User: The target is the eukaryotic small ribosomal subunit protein uS8x.

Target sequence: MVRISVLNDGLKSMYNAEKRGKRQVMIRPSSKVIIKFLIVMQKHGYIGEFEYVDDHRSGKIVVELNGRLNKCGVISPRFDVGVKEIEGWTARLLPSRQFGFIVLTTSAGIMDHEEARRKNVGGKVLGFFY

Starting antibody Fv, numbered sequentially along each chain: VH: QVQLVQSGAEVKKPGASVKVSCKASGYTFTDYTLNWVRQAPRQGLEWMGMISPYSGDARYAQKFKDRVTMTRDTSTSTVYMELSSLRSEDTAVYYCARFDLRSGLYDSNHYWGQGTLVTVSS VL: DIVMTQTPLSLSVTPGQPASISCRSSESLVDDDNVKALYWYLHKPGQPPQLLIYLDDTRASGVPDRFSGSGSGTDFTLKISRVEAEDVGVYYCMQDLDKTYTFGGGTKVEIK

Predicted structure:
Amino acid sequence: MVRISVLNDGLKSMYNAEKRGKRQVMIRPSSKVIIKFLIVMQKHGYIGEFEYVDDHRSGKIVVELNGRLNKCGVISPRFDVGVKEIEGWTARLLPSRQFGFIVLTTSAGIMDHEEARRKNVGGKVLGFFY
Amino acid sequence: QVQLVQSGAEVKKPGASVKVSCKASGYTFTDYTLNWVRQAPRQGLEWMGMISPYSGDARYAQKFKDRVTMTRDTSTSTVYMELSSLRSEDTAVYYCARFDLRSGLYDSNHYWGQGTLVTVSS
Amino acid sequence: DIVMTQTPLSLSVTPGQPASISCRSSESLVDDDNVKALYWYLHKPGQPPQLLIYLDDTRASGVPDRFSGSGSGTDFTLKISRVEAEDVGVYYCMQDLDKTYTFGGGTKVEIK
């Protein structure tokens, strides 16, 4: 089997668990990028608490779900996005201009599109949640 | 309540070996790796290696690879670190630790044993 | 092995004043997903080391917001906006990029 993006699989698991009304989901394998993505989601209240378990293998993450996550997903490939292009991406990916977030990887770190605009930095699109 | 309780202080002669134990409690022993870190007098922290209690697999820092062995006993929830061919430079406090380096939340605190002083003197 | 170099070796700070500690790595600590594998620890006298910051800029649970981390590639900084008496100890950076760990040499922080 071909190796699949760890971030994509993790976000799919969260989306599917939230659709089923579950209160928790386990994400395996884990990665540093998933942890950074989850921090952004948690900052905006779309998930509860999560715990990373280092088991000297792939690791796992247990995420508390709070019913606020409607959808999340990865954008592939990771397109370049300048600061002025962010609005176009929000129109394409999000249900409205004031609802949901795009997650970017930038030279200043992984952040949502609002923070990227405030810091006047562009980067690459990782994904979205709403 | 997570606890890591280490064996007591040891005094050894150059050329001997020392085996330090670390007994874990308050969590599922096999779910987390355990690390060994030492600190010599007036020196910084030095990572020695880690062990998976689940598989028994260990990974060692290159500096210690030829002299250190890490093992575990799942029935007693205990890991062991054995350092052989001791030299005076090995005098240090030895810590076992559970690193939650990627934790984002509320059980994200690291857990360290109380430390074990090993003194190597002639 | 990735070498971690900290500056300064010691720092004497008036209470309430800011402090800044630098850590430089011999290789980039940025992984394939552009995440920085850099951590900050505080080792207080008589206590085990405690994690302050993970993955460059994320505060560990219970760490006051006067602590902040930032960095790029090989150069990382821990800032304390207002040093308090409880912040005394030795600060270490650490990396885990290649599944081995390396600590910096430490920076001793004390109160003037």
């Amino acid at each position: 089997m071909v190796r699949i993006s760890v971030l994509n699989d993790g976000l799919k698991s969260m989306y599917n668990a939230e659709k089923r009304g579950k209160r928790q989901v386990m994400i395996r394998p884990s990665s540093k990028v998933i942890i950074k993505f989850l921090i952004v989601m948690q900052k905006h209240g779309y998930i509860g608490e999560f715990e990373y378990v280092d088991d000297h293998r792939s690791g796992k993450i247990v995420v508390e779900l709070n019913g606020r996550l409607n959808k999340c997903g990865v954008i592939s490939p990771r397109f370049d996005v300048g600061v002025k292009e962010i609005e176009g991406w929000t129109a394409r990916l999000l249900p409205s201009r004031q609802f949901g977030f795009i997650v970017l990887t930038t030279s200043a770190g992984i952040m949502d599109h609002e923070e990227a605009r405030r810091k006047n930095v562009g980067g690459k699109v990782l994904g979205f949640f709403y | 309540q997570v606890q890591l309780v280490q064996s007591g202080a040891e005094v050894k002669k150059p050329g001997a070996s020392v085996k330090v134990s670390c007994k874990a409690s308050g969590y599922t022993f096999t779910d987390y790796t355990l690390n060994w870190v030492r600190q010599a007098p007036r020196q910084g922290l030095e990572w020695m290696g880690m062990i998976s209690p689940y598989s028994g697999d260990a990974r060692y820092a290159q500096k210690f690879k030829d002299r250190v062995t890490m093992t575990r006993d799942t029935s007693t929830s205990t890991v062991y670190m054995e350092l052989s061919s001791l030299r005076s430079e090995d005098t240090a406090v030895y810590y076992c630790a559970r690193f939650d380096l990627r934790s984002g939340l509320y059980d994200s605190n690291h857990y360290w044993g109380q430390g074990t002083l090993v003194t190597v003197s002639s | 092995d990735i070498v971690m170099t900290q500056t300064p070796l010691s720092l004497s700070v008036t209470p309430g004043q800011p402090a800044s500690i630098s850590c430089r790595s011999s290789e980039s600590l940025v992984d394939d997903d552009n995440v920085k594998a850099l951590y900050w620890y505080l080792h207080k006298p008589g206590q085990p080391p405690q994690l302050l910051i993970y993955l460059d800029d994320t505060r560990a649970s219970g760490v006051p917001d006067r602590f902040s981390g930032s960095g790029s590639g090989t150069d990382f900084t821990l800032k304390i906006s207002r040093v308090e008496a409880e912040d005394v100890g030795v600060y270490y950076c650490m990396q885990d990029l290649d599944k081995t760990y390396t600590f910096g040499g430490g920076t001793k922080v004390e109160i003037k």

All structures and outcomes here are computed predictions, with no measurements behind them.

Does light N34->Y make this Fv a weaker binder?

Advisor: Yes, it is predicted to be weaker, so the starting design remains the parent, the best design so far. Light N34, in CDR-L1, hydrogen bonds to target T105 and the backbone of target T106. Tyrosine instead rests against target T105 and K124 without those bonds. Its ring may be too bulky for this spot.

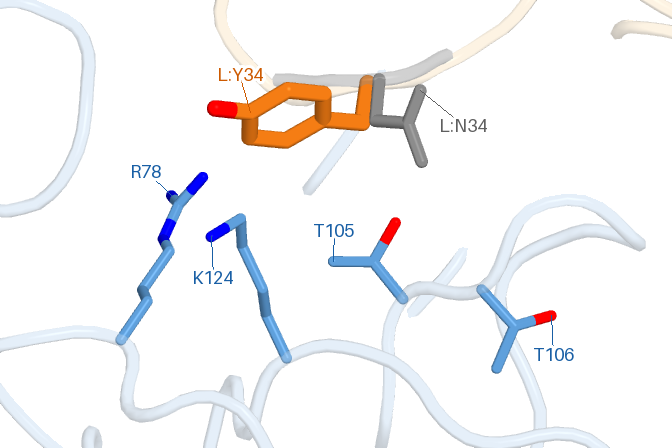
Light N34->Y, with the old side chain gray, the new one orange, and target R78, T105, T106 and K124 blue. Here and below, any dashes link polar atoms that lie close in one sampled model; the description keeps to bonds found in a majority of the models.

User: Is light D57->S enhancing, neutral or detrimental to affinity?

Advisor: Strongly detrimental, by prediction. Light D57 in CDR-L2 forms a salt bridge with K36 on a target helix. The serine variant cannot be placed reliably on the target, which suggests that a short, neutral side chain is a poor stand-in for the negative charge.

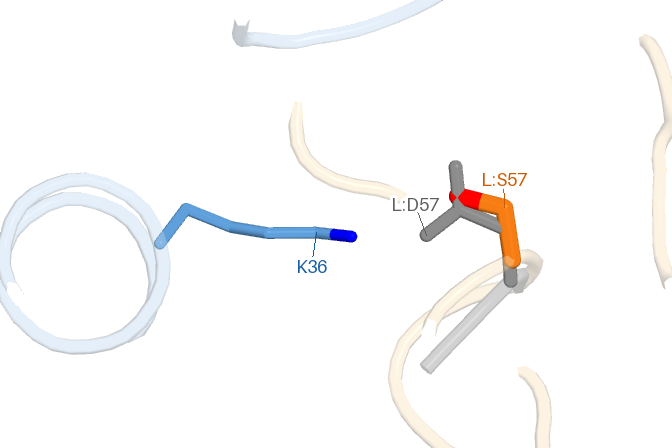
Light D57->S beside target K36.

User: Suppose heavy S52->N and light D33->K are introduced together. What happens to binding?

Advisor: It is expected to weaken greatly. Heavy S52 lies against target H56, while light D33 touches target V33 and forms a salt bridge with target R78. No dependable arrangement emerges for the variant. Lysine facing arginine could turn attraction into repulsion, though the heavy substitution may share the blame.

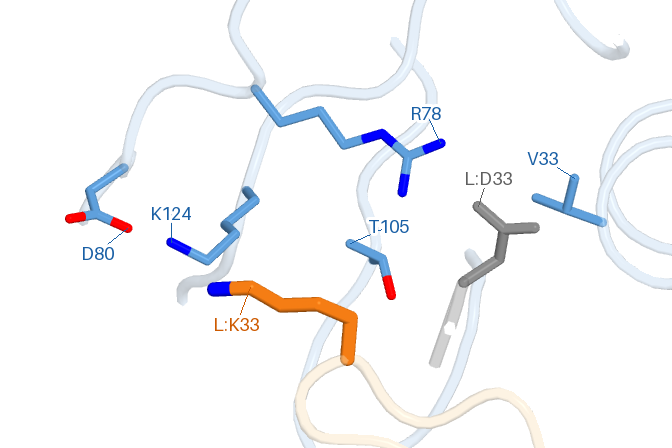
Light D33->K laid onto the parent's pose, with target V33, R78, D80, T105 and K124.

User: Does heavy D31->M weaken binding?

Advisor: Yes, predicted binding is far weaker. Heavy D31 in CDR-H1 only grazes target V53, D54, D55 and K60, and the variant's placement is uncertain. Such faint contacts hardly explain the drop, although the acid may be useful near the lysine.

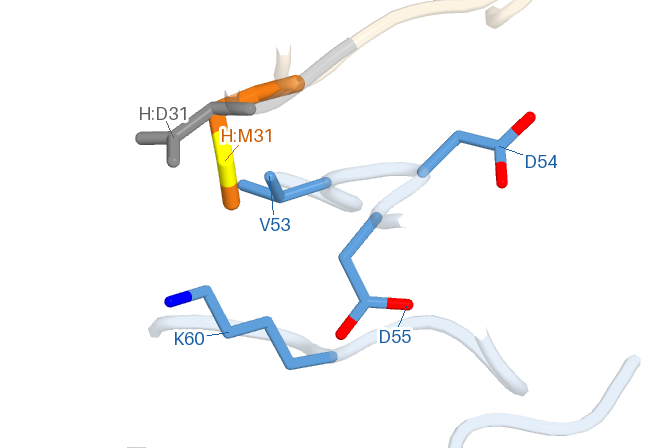
Heavy D31->M near target V53, D54, D55 and K60.

User: How would you classify light L55->Y: enhancing, neutral or detrimental?

Advisor: Detrimental in the model. Light L55 in CDR-L2 nestles against target helix residues K32, I35 and K36, and its backbone hydrogen bonds to that K36. Tyrosine keeps the packing but loses the bond. Elsewhere, heavy D31 gains a salt bridge with target K60, and light Y101 gains a hydrogen bond to target D54 as heavy T33 loses one. The larger ring seems to shift how the Fv sits.

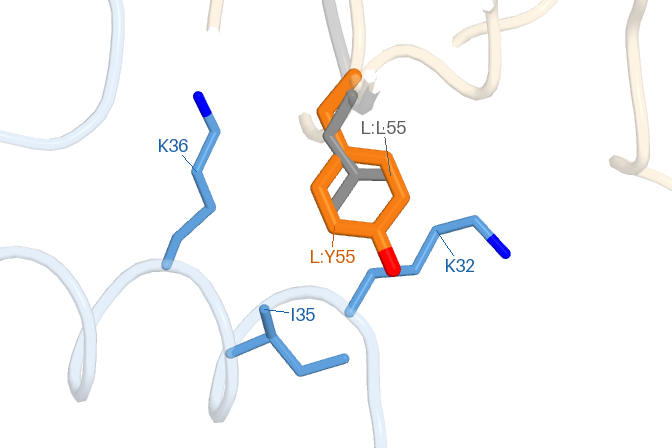
Light L55->Y against target K32, I35 and K36.

User: What would happen with light L55->D instead?

Advisor: Binding is predicted to weaken sharply, with no trustworthy bound structure. Aspartate might seem a match for target K32 and K36, but leucine's nonpolar contact with their stems and with target I35 probably matters more than added charge.

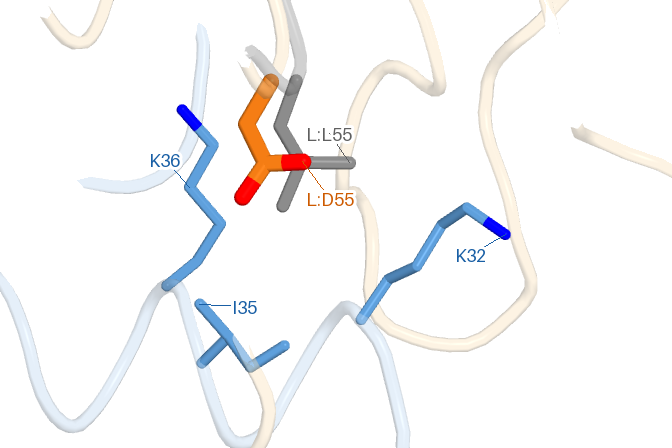
Light L55->D laid onto the parent's pose, with target K32, I35 and K36.

User: Does light A37->E make a weaker binder?

Advisor: Yes, a much weaker one by prediction. Light A37 in CDR-L1 sits against target K32, which already pairs with light D96. The variant has no clear docking position, perhaps because glutamate crowds a space suited to a methyl group.

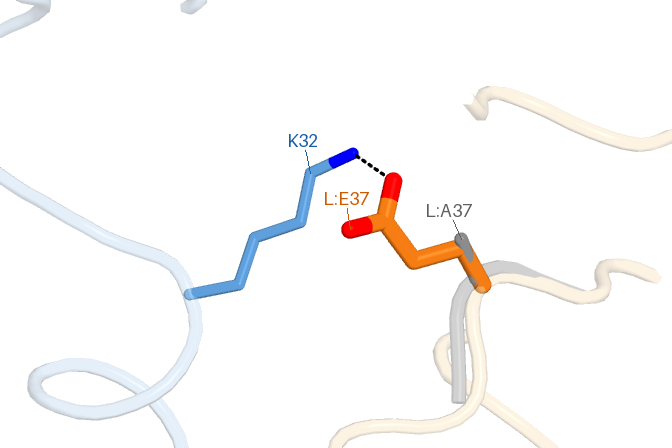
Light A37->E beside target K32.

User: Classify heavy S103->A with heavy Y106->K: enhancing, neutral or detrimental?

Advisor: Enhancing, the prediction says, and this variant becomes the parent. Neither CDR-H3 position holds a consistent target contact beforehand. Now heavy A103 lies against target F50, pairs backbone to backbone with it, and makes a backbone hydrogen bond to target Q42. Heavy K106 meets target E49. The loop appears to settle along a target strand, perhaps helped by positive charge near the acid, but the substitutions' effects cannot be separated.

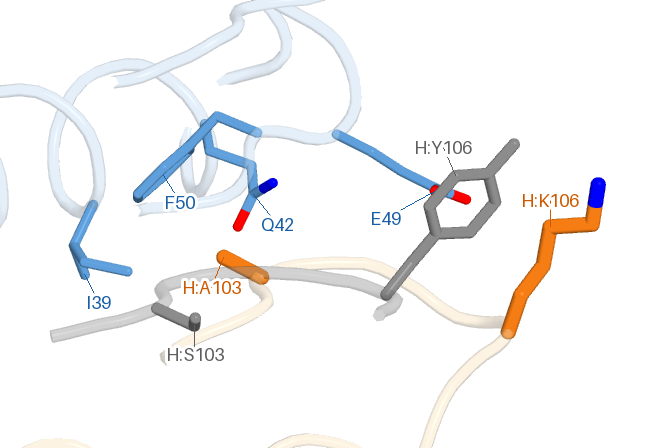
Heavy S103->A and Y106->K, the earlier binder laid onto the variant's pose, with target I39, Q42, E49 and F50.

User: Suppose heavy L101->R is introduced. What follows?

Advisor: Modelled binding falls steeply. Heavy L101 contacts target I35 and Y52 and shares a backbone hydrogen bond with that tyrosine. The arginine variant finds no convincing fit, plausibly because a long, charged side chain disrupts this hydrophobic patch.

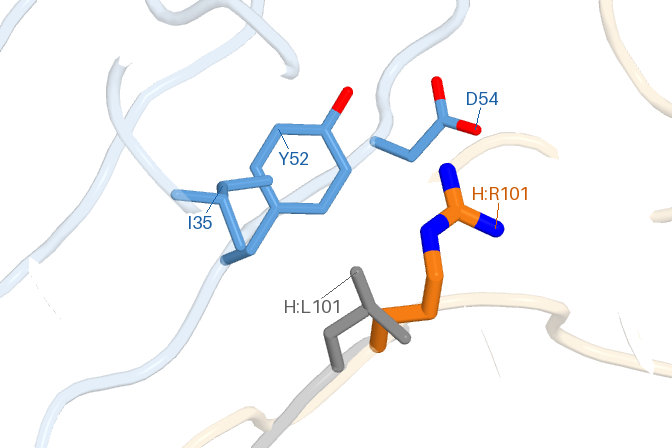
Heavy L101->R with target I35, Y52 and D54.

User: Does heavy Y32->V weaken the interaction?

Advisor: No, it is predicted to strengthen it, and valine is carried forward. Heavy Y32 in CDR-H1 hydrogen bonds to target E51 and leans on target V53. Valine gives up the bond but keeps the V53 contact, while light Y54 gains contact with target I39. A compact nonpolar side chain may let the surfaces fit more closely.

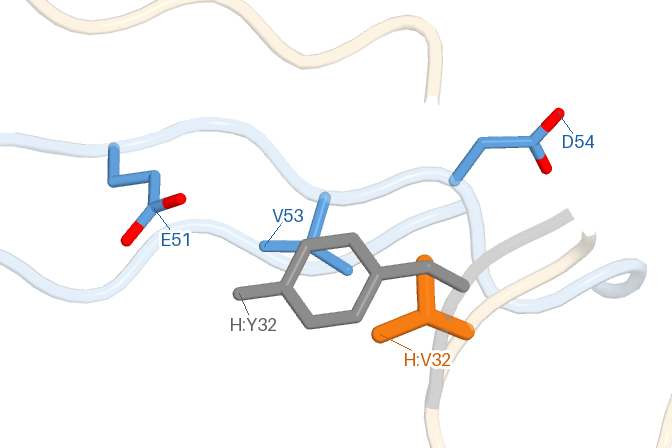
Heavy Y32->V with target E51, V53 and D54.

User: Is heavy D100->I with light L55->V enhancing, neutral or detrimental?

Advisor: Very detrimental to computed affinity, and the complex is left poorly defined. Heavy D100 sits close to the like-charged target E51, so removing its charge might be expected to help. However, valine may not span target K32, I35 and K36 as light L55 does, or isoleucine may disturb CDR-H3. This step cannot tell which.

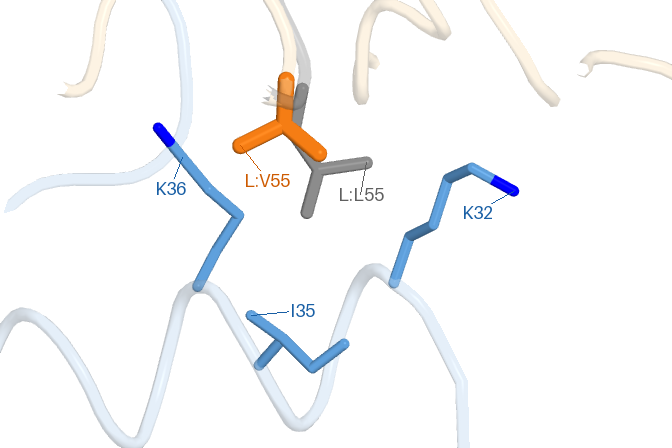
Light L55->V with target K32, I35 and K36.

User: Suppose heavy Y54->E, heavy A58->T and light N34->G come in together. What happens?

Advisor: Binding is expected to improve, and all three enter the parent. In CDR-H2, heavy Y54 has no lasting target contact, whereas glutamate forms a salt bridge with target R57. Heavy position 58 has no regular partner before or after. Light N34 by now only brushes target T105 and T106, and glycine just brushes T105. Light D33 gains a backbone hydrogen bond to target T105, while light Y54 loses target I39. The new charge pair and a more flexible CDR-L1 are both plausible contributors, though neither is isolated.

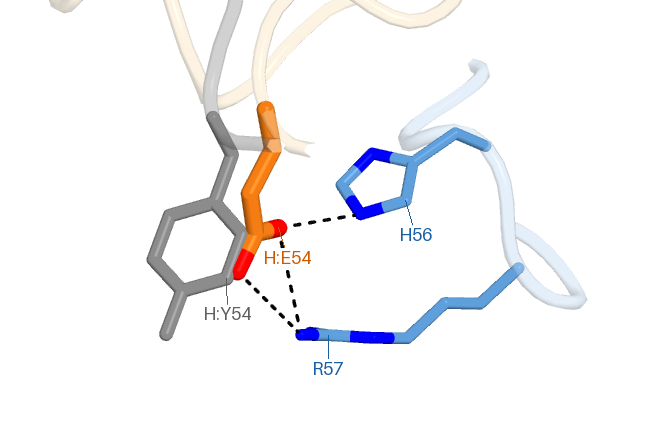
Heavy Y54->E with target H56 and R57.

User: Do heavy G104->S, light Y39->F and light Y101->F make binding weaker?

Advisor: Yes, far weaker in the prediction. Heavy G104 skims target Q42 and E49, and serine presses against that E49. Light Y39 and Y101 lose their faint contacts with target K32 and D54, respectively. Heavy L101 gains contact with target I35, but light D96 trades its salt bridge with target K32 for a backbone hydrogen bond. That trade may be costly, though it cannot be assigned to one substitution.

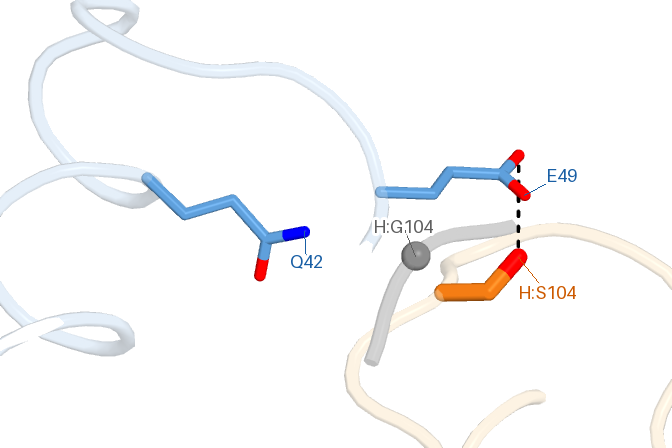
Heavy G104->S with target Q42 and E49.

User: How would you classify heavy K106->N with light L55->K?

Advisor: Strongly detrimental as modelled, with no settled binding geometry. In the parent, heavy K106 touches target E49, and light L55 lies against target K32, I35 and K36. The pair removes a positive charge near an acid and adds one among lysines, and either could hurt.

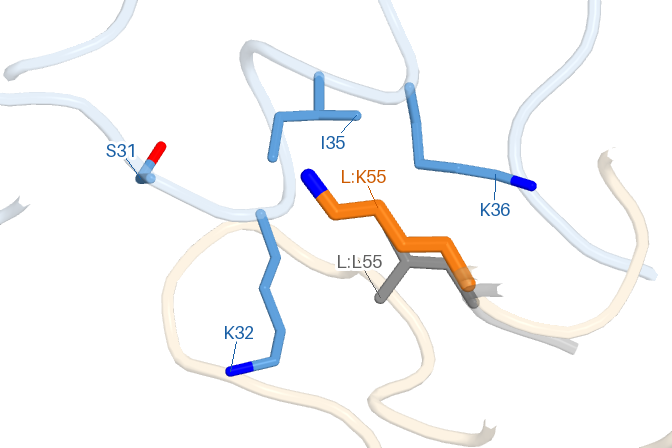
Light L55->K laid onto the parent's pose, with target S31, K32, I35 and K36.

User: What would heavy D31->H with heavy G104->N do to binding?

Advisor: It is predicted to weaken greatly. In this parent, heavy D31 forms a salt bridge with target K60, whereas histidine makes only glancing contact with target V53, D55 and K60. Heavy N104, like the glycine, skims target Q42 and E49. The lost bridge is the visible change, but replacing glycine could also strain the loop.

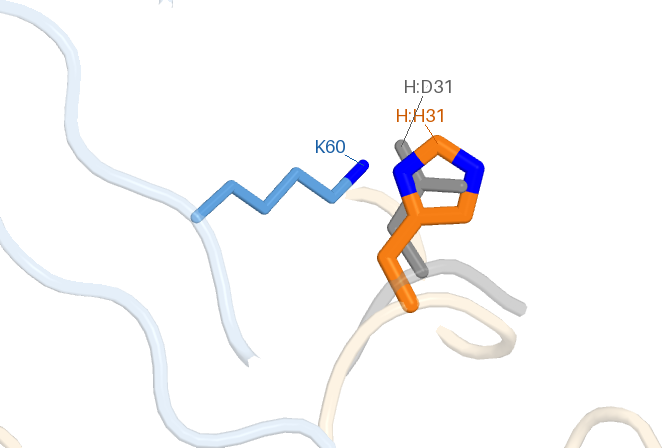
Heavy D31->H beside target K60.

User: Do heavy R98->Y, heavy L101->V and light D33->M give a weaker binder?

Advisor: Yes, computed binding is much weaker, and the variant cannot be positioned with confidence. In the parent, heavy R98 bridges to target E51, heavy L101 pairs with target Y52, and light D33 bridges to target R78 while contacting target V33 and T105. Losing the charge pairs and shortening the leucine could each contribute.

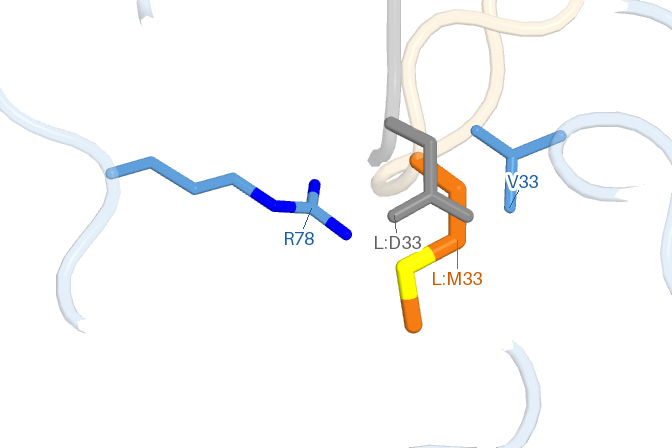
Light D33->M laid onto the parent's pose, with target V33 and R78.

User: Is heavy L105->R enhancing, neutral or detrimental?

Advisor: Enhancing by prediction, so it joins the parent. Heavy L105 in CDR-H3 scarcely reaches target E49, while arginine lies against it. Greater reach and positive charge probably suit this acidic spot, although no salt bridge is modelled.

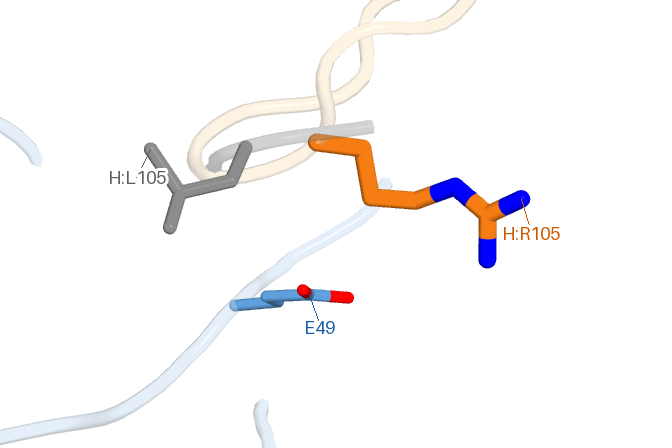
Heavy L105->R beside target E49.

User: Which design ranks best overall?

Advisor: The one carrying heavy Y32->V, Y54->E, A58->T, S103->A, L105->R and Y106->K, plus light N34->G. Its interface is confidently modelled, and its predicted binding is far better than the starting design's.

Its sequence: VH: QVQLVQSGAEVKKPGASVKVSCKASGYTFTDVTLNWVRQAPRQGLEWMGMISPESGDTRYAQKFKDRVTMTRDTSTSTVYMELSSLRSEDTAVYYCARFDLRAGRKDSNHYWGQGTLVTVSS VL: DIVMTQTPLSLSVTPGQPASISCRSSESLVDDDGVKALYWYLHKPGQPPQLLIYLDDTRASGVPDRFSGSGSGTDFTLKISRVEAEDVGVYYCMQDLDKTYTFGGGTKVEIK

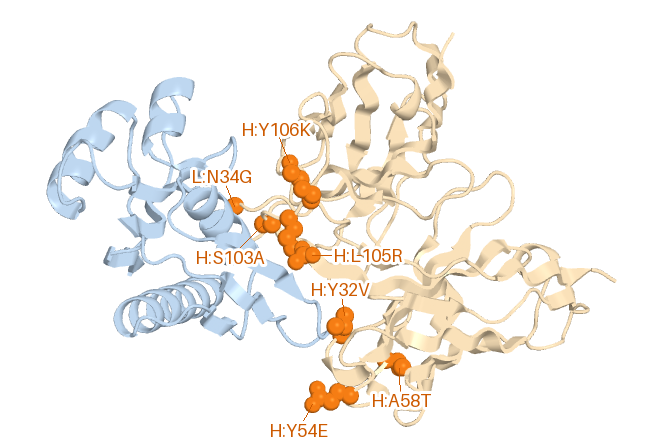
The whole final complex, with the target pale blue, the binder pale orange, and side chains that differ from the start as orange spheres.

User: What does this target want from a binder?

Advisor: The predictions favor a heavy chain that pairs backbone to backbone with the target: heavy A103 with target F50, heavy L101 with target Y52, and heavy T33 with target D54. Nonpolar side chains suit this stretch, notably leucine at heavy 101 and a compact valine at heavy 32. Around it, they favor complementary charges, with acids at heavy 31 and 54 for target K60 and R57, arginines at heavy 98 and 102 for target E51, and arginine at heavy 105 near target E49.

On the target helix, they favor modest nonpolar side chains at light V35, A37 and L55, with light T58 hydrogen bonding to target K36. Acids at light 96, 57 and 33 meet target K32, K36 and the loop residue R78, respectively.

They disfavor removing those acids, putting charge at heavy 101, light 37 or light 55, and placing tyrosine at light 34 or 55. Heavy G104 also seems worth keeping, though that evidence comes only from combined substitutions.